The binder covers a patch of the bacterial AroM protein made up of one helix, the strand beside it and nearby loops. An isoleucine and a tyrosine on that helix offer nonpolar surface, surrounded by charged lysines, aspartates and glutamates. The binder itself is a helical miniprotein of 64 residues.

Target sequence: MKKKIGAITIGQSPRTDVVPEIKAVVGNNIEILEAGALDGLTKDEIDRFIIEKDDYILVSKLRDGSSVKFAERNILERLQKCIYELEDNGAEIIVFICTGCFPDVFKSRKLLIYPQKILHSVVPKISNNKIGIFTPVKDQIKQCYEKWSESGKHIEVVSASPYGDIDKIREAAFSMKEKDVDIIVMDCIGYNMKMKVMVREITGKPVILPRTLVGRIVAEMFD

Starting binder: RRPTFDEFFDESDELEELAHEFAREFFNEPRRRDDTAYFRSSRRDRARRFDRALDAFMRRKGRR

Computed backbone of the complex, before any changes:
């Protein structure tokens, strides 16, 4: 009998660009139920969200393939509704398919799995010195440095969108190579296996890909 | 008016490099005595400390 897990995107479900790679890791014995904080919204409606100074910035791909940027604050209530929906549909655990830092405001009867918390607990304990971080857009660079530097490790950040030209990922990888980091995190669920392989080949460094890490954690819990 | 840190990345390649240099200095260099206080302080207090440090950095670089 298949186990059901919930996957929440901060964007629009289904994430056909993300979930298949997670599914490949978790295997066929797990059904993935999806919900998205921006489900039912048009790009115009999303673009009208107000971003204030020092808001935590999220980036996501929409169902139509376009990319949007908005504040985490804009979607907290919608994320709570996604949690309730996934619980009602029989999810045994709920995973955020996002590496964002979320405030401790959500209610759930099920475990809520936050990739950000896992990454921040594990990666600094692996790194001996310097952590390299890929973040999607320049607007996220400050928050990325702040987010990761709490670890006490030296942080190097490059930006390249997972939703744009792959050559930008290649350029960012060459820049990262020169930083002499000992491990790299591609700090967005939108980065894929092709990009991970490219970055690893260019830099020669270990690369953590959040979407497959999420899959391995779920597989560990239910295999 | 003075651009925010994020706006530096839209101004020029030179300002973008300065923004990275500042962020590495602010977040990575041997911790100032109050960096633990930084991460425990409110979001508004962190923003003020960051902005003051950015202003001082830019003055050292001969920019306003």
């Amino acid at each position: 009998m298949k186990k059901k897990i919930g996957a929440i995107t901060i964007g629009q479900s289904p994430r056909t660009d993300v979930v298949p790679e997670i599914k490949a890791v978790v295997g066929n014995n797990i059904e993935i139920l999806e919900a998205g904080a921006l489900d039912g919204l048009t790009k115009d409606e999303i673009d009208r969200f107000i971003i204030e100074k020092d808001d935590y910035i999220l980036v996501s791909k929409l169902r139509d393939g376009s990319s949007v940027k908005f504040a985490e604050r804009n979607i907290l209530e919608r994320l709570q509704k996604c949690i309730y929906e996934l619980e009602d549909n029989g999810a045994e655990i709920i995973v955020f398919i996002c590496t964002g830092c979320f405030p401790d405001v959500f209610k759930s009867r099920k475990l809520l799995i936050y990739p950000q918390k896992i990454l921040h607990s594990v990666v600094p304990k692996i790194s001996n010195n310097k952590i390299g971080i890929f973040t999607p857009v320049k607007d996220q660079i400050k928050q990325c440095y702040e987010k990761w530097s709490e670890s006490g490790k030296h942080i190097e950040v490059v930006s390249a969108s997972p939703y744009g030209d792959i050559d930008k990922i290649r350029e960012a990888a060459f820049s990262m190579k020169e930083k002499d980091v000992d491990i790299i995190v591609m700090d967005c669920i939108g980065y894929n296996m092709k990009m991970k392989v490219m970055v690893r080949e260019i830099t020669g460094k270990p690369v953590i890909l959040p979407r497959t890490l999420v899959g391995r954690i779920v597989a560990e819990m239910f295999d | 008016r003075r651009p925010t840190f994020d706006e530096f990345f839209d101004e020029s390649d030179e300002l973008e490099e300065l923004a990275h240099e500042f962020a590495r200095e602010f977040f990575n260099e041997p911790r100032r005595r109050d960096d633990t206080a930084y991460f425990r302080s409110s979001r508004r207090d962190r923003a003020r400390r960051f902005d003051r440090a950015l202003d001082a950095f830019m003055r050292r670089k001969g920019r306003r």

All interfaces here are computer models, and every effect on binding is predicted from them rather than measured. Each step edits the binder and is compared with the baseline, the best design up to that point.

Step 1 is F27I, which ranks worse. In the baseline, F27 on the binder's second helix rests against target Y145, E146 and S149. The variant cannot be placed reliably, so its contacts are unknown, but a smaller, branched isoleucine probably covers this stretch of helix less well than a flat ring. F27 stays.

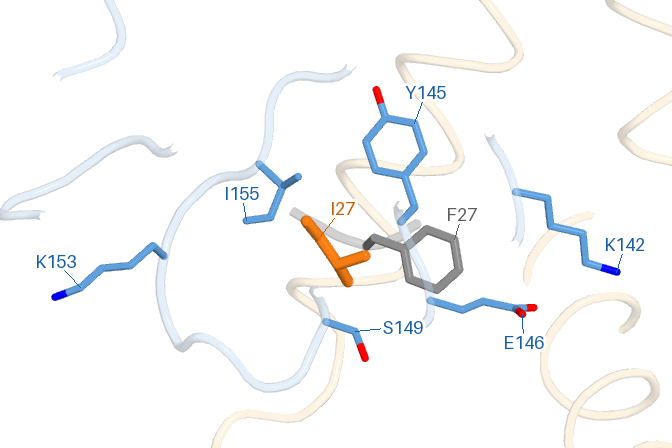
F27I near target Y145, E146 and S149, with the old side chain gray, the new one orange and target residues blue. Throughout, dashed lines are the polar contacts of just the one model drawn; the discussion ignores those that don't recur across predictions.

Step 2 makes F9L, and computed binding goes up sharply. On the binder's first helix, leucine touches target K138 and I141 as phenylalanine did, and adds a backbone hydrogen bond with that lysine. Binder F5, H20 and A47 also gain packing against target I141, Y145 and D54, respectively, suggesting that the smaller side chain lets the whole binder settle more snugly. This becomes the baseline.

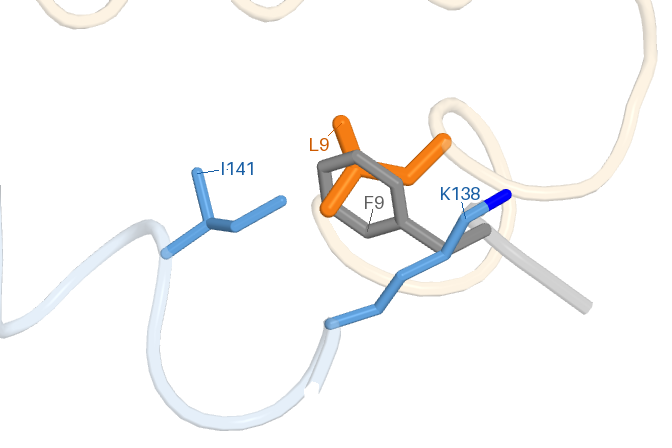
F9L beside target K138 and I141.

In step 3, R24Q+F27M ranks far worse and is dropped. Binder R24, on the second helix, normally lies against target Y145, hydrogen-bonds to it and forms a salt bridge with target E156. Glutamine lacks the charge for that bridge, while methionine removes the ring that meets the same tyrosine. No dependable model of the complex emerges, and the two effects cannot be separated.

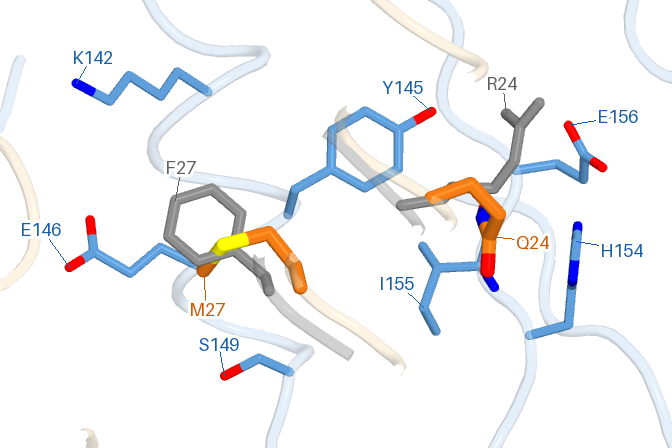
R24Q+F27M with target residues including Y145, E146 and E156.

With D6Y+D51Y in step 4, the modelled interaction gets weaker. Binder Y6 replaces a likely repulsion from target D139 with packing, while Y51, on the fourth helix, touches target K53 but cannot keep the aspartate's salt bridge. Binder F5 and L9 also lose contact with target I141. These losses may outweigh the relief of repulsion, and neither edit is kept.

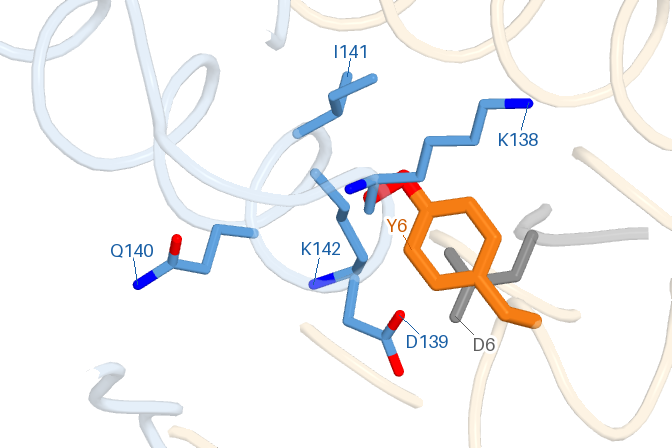
D6Y with target D139 and its neighbours.

Step 5, L9F+R46G, is predicted to weaken binding greatly. It undoes the favorable leucine and puts glycine in the fourth helix, where binder R46 only grazed target E146. The variant's placement is too uncertain to read contacts from. Step 2 makes the reversal a likely cause, though glycine may also loosen the helix. The baseline stands.

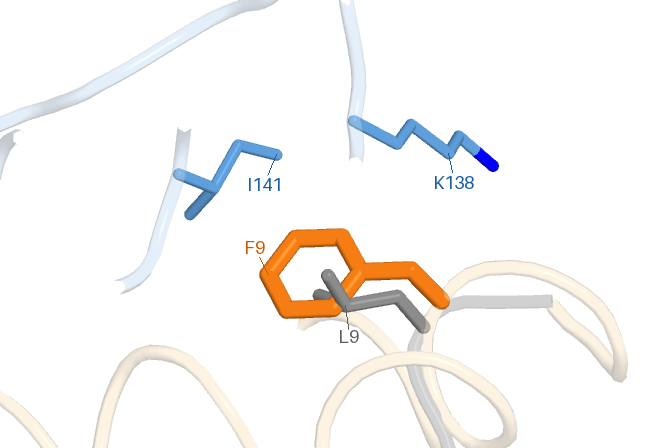
L9F near target K138 and I141, with the variant laid onto the earlier design's pose.

Step 6 introduces F8L+D10Q, and the modelled interface improves. Binder position 8 has no lasting contact with the target in either form. Position 10, also on the first helix, trades a salt bridge with target K138 for a hydrogen bond to target D139. A neutral amide may suit these adjacent, opposite charges better than an acid does, but neither edit is tested alone. Both carry forward.

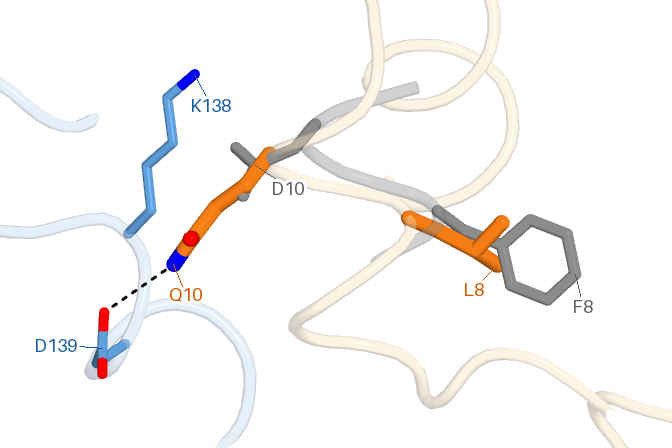
F8L+D10Q with target K138 and D139.

For N28A, step 7, computed binding goes down. The asparagine on the second helix touches target H154 and I155, hydrogen-bonding to the former and to the backbone of the latter. Alanine does none of this, and binder Q10 also loses its bond to target D139. In this baseline the amide appears to be a useful tether to the target strand, and it is retained.

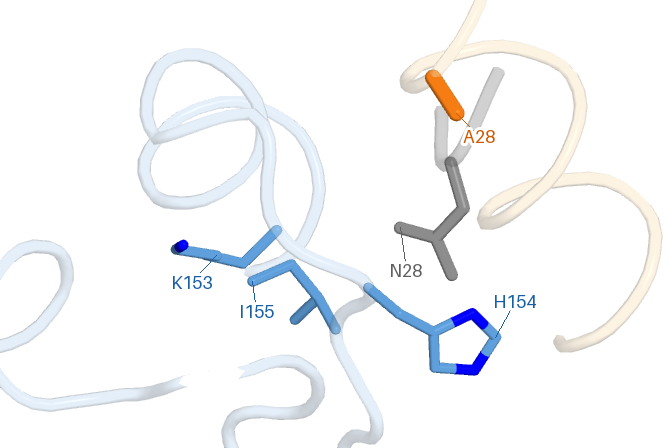
N28A beside target K153, H154 and I155.

Step 8 tries F27W+R46D, and the modelled interface deteriorates. Tryptophan keeps the phenylalanine's partners and also reaches target K142. Aspartate, however, gives up the salt bridge that binder R46 now makes with target E146, and binder Y38 loses its hydrogen bond to the same glutamate. Leaving that acid without its polar partners may be the cost, so tryptophan cannot be judged separately. Both edits are discarded.

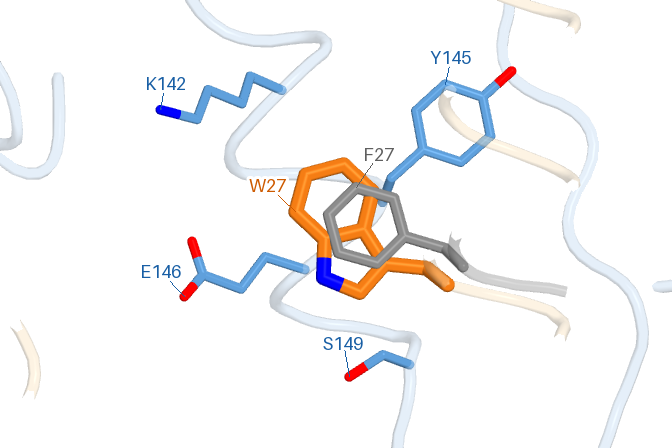
F27W among target K142, Y145, E146 and S149.

R64Y, in step 9, leaves computed binding about the same. Neither side chain engages the target from this loop at the binder's end. The backbone hydrogen bond between binder L9 and target K138 disappears at no evident cost, and the baseline is unchanged.

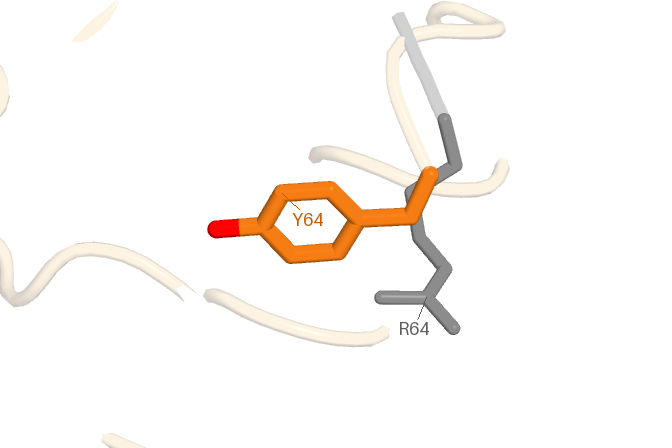
R64Y, with no target residue close enough to be drawn.

Step 10, P30L, is predicted to strengthen binding. Neither residue holds a contact with the target, but neighbouring binder R31 now meets target G152 and H154 and hydrogen-bonds to the histidine. Meanwhile binder N28 loses its packing against that histidine and its bond to the backbone of target I155. Proline constrains a helical backbone, so replacing it plausibly lets this part of the second helix shift. L30 joins the baseline.

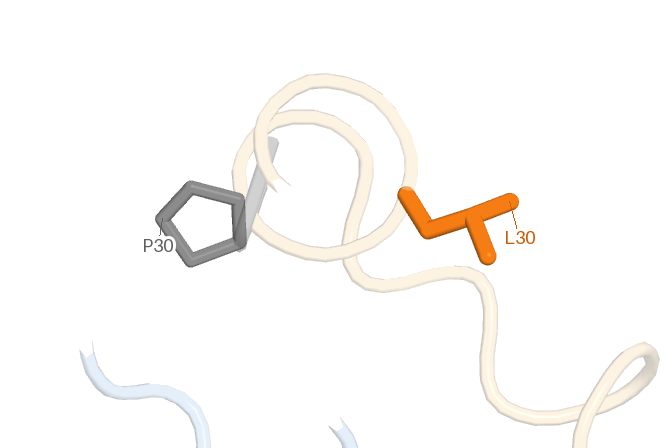
P30L, with the old binder laid onto the new pose and no target residue near enough to draw.

In step 11, E16R+F39L ranks worse. On the second helix, binder E16 forms a salt bridge with target K138, whereas arginine sets two positive charges side by side. On the third, binder F39 spans target E146, S149 and E150, contacts that leucine fails to hold. Either loss could explain the result, and the pair is set aside.

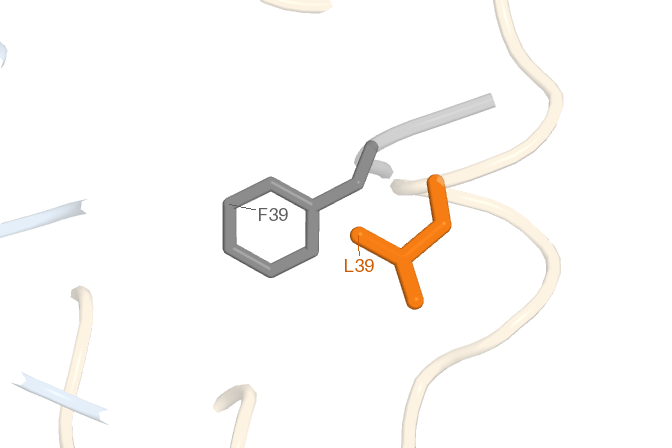
F39L, with the old binder laid onto the new pose and no target residue within drawing range.

Step 12 makes A47I, and the ranking hardly moves. Alanine on the fourth helix only brushes target K53 and D54, while isoleucine sits against the aspartate. Extra nonpolar contact with a charged loop seems to offer little, so A47 remains.

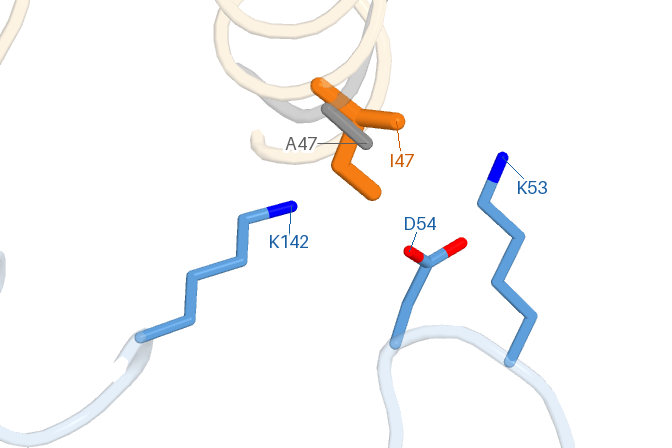
A47I with target K53, D54 and K142.

Step 13 brings E16H+D51E, and the modelled interaction gets weaker. Histidine still touches target K138, but without the salt bridge. Glutamate preserves the charge at binder position 51, yet makes only glancing contact with target K53, suggesting that length matters as well as charge. Contacts shift elsewhere too, but the two lost bridges are a plausible cause. Neither edit is adopted.

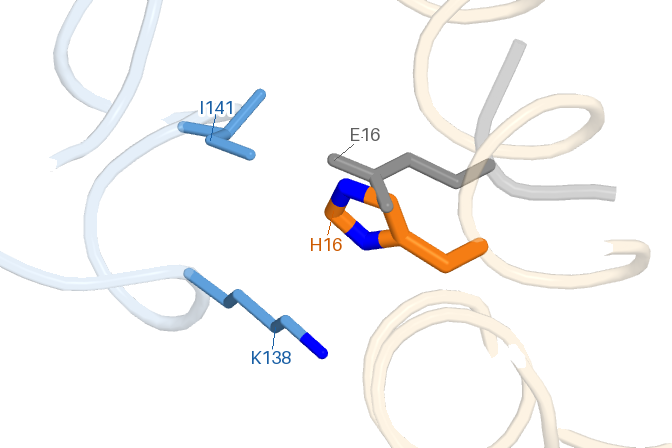
E16H beside target K138 and I141.

With D45A in step 14, predicted binding is essentially unchanged. This fourth-helix position has no stable partner on the target before or after, and the baseline keeps its aspartate.

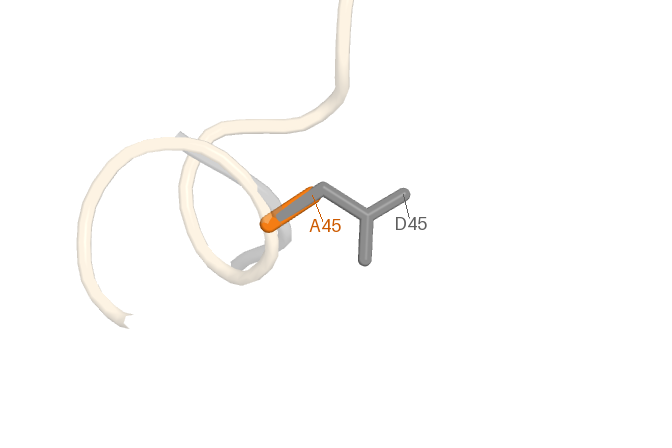
D45A, with no target residue near enough to be shown.

Step 15 combines N28A+D34G, and computed binding goes up. Alanine loses a hydrogen bond to target H154, while binder position 34, in a loop, stays free of steady contacts, so the contacts do not explain the gain. The asparagine has less to lose than in step 7, having shed contacts when R31 engaged, and glycine may ease the loop's turn. Neither edit can take the credit alone, and both are kept.

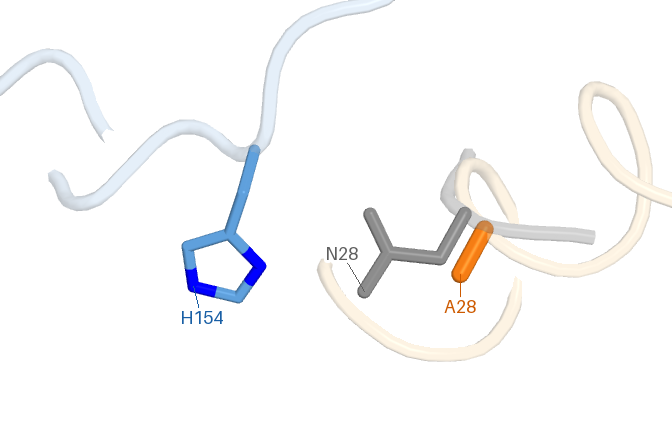
N28A beside target H154.

The best design overall carries F8L+F9L+D10Q+N28A+P30L+D34G. It ranks far better than the start, and its interface is predicted with confidence.

Final binder: RRPTFDELLQESDELEELAHEFAREFFAELRRRGDTAYFRSSRRDRARRFDRALDAFMRRKGRR

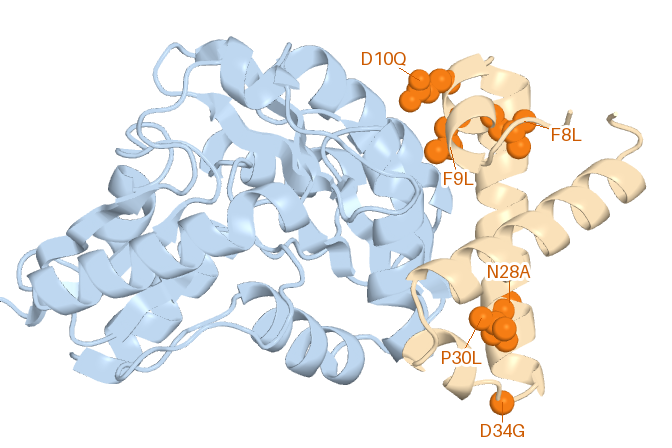
The whole final complex, with the target pale blue, the binder pale orange and side chains that differ from the start as orange spheres.

For this target, the predictions favor well-fitted packing along the target helix. Binder F5 and L9 cover target I141, with leucine much preferred to phenylalanine at position 9. Binder H20, A23, R24 and F27 surround target Y145, while binder F39 lies on target S149 and E150, and binder F50 on target K142. Phenylalanine is the best-supported choice at positions 27 and 39, although only F27I tests a replacement alone.

Around that core, the models favor complementary polar groups: binder E16 and D51 facing target K138 and K53, binder R24 and R46 facing target E156 and E146, and hydrogen bonds from binder Q10 and Y38 to target D139 and E146. Much of this evidence comes from paired edits. Leucine is preferred to proline at binder position 30, apparently helping R31 reach the loop at target G152, and N28 appears dispensable only in the design carrying L30 and G34. The predictions argue against breaking the salt bridges at positions 16, 24, 46 and 51 or shrinking the phenylalanines at 27 and 39, and they show no benefit from a bulkier isoleucine at 47.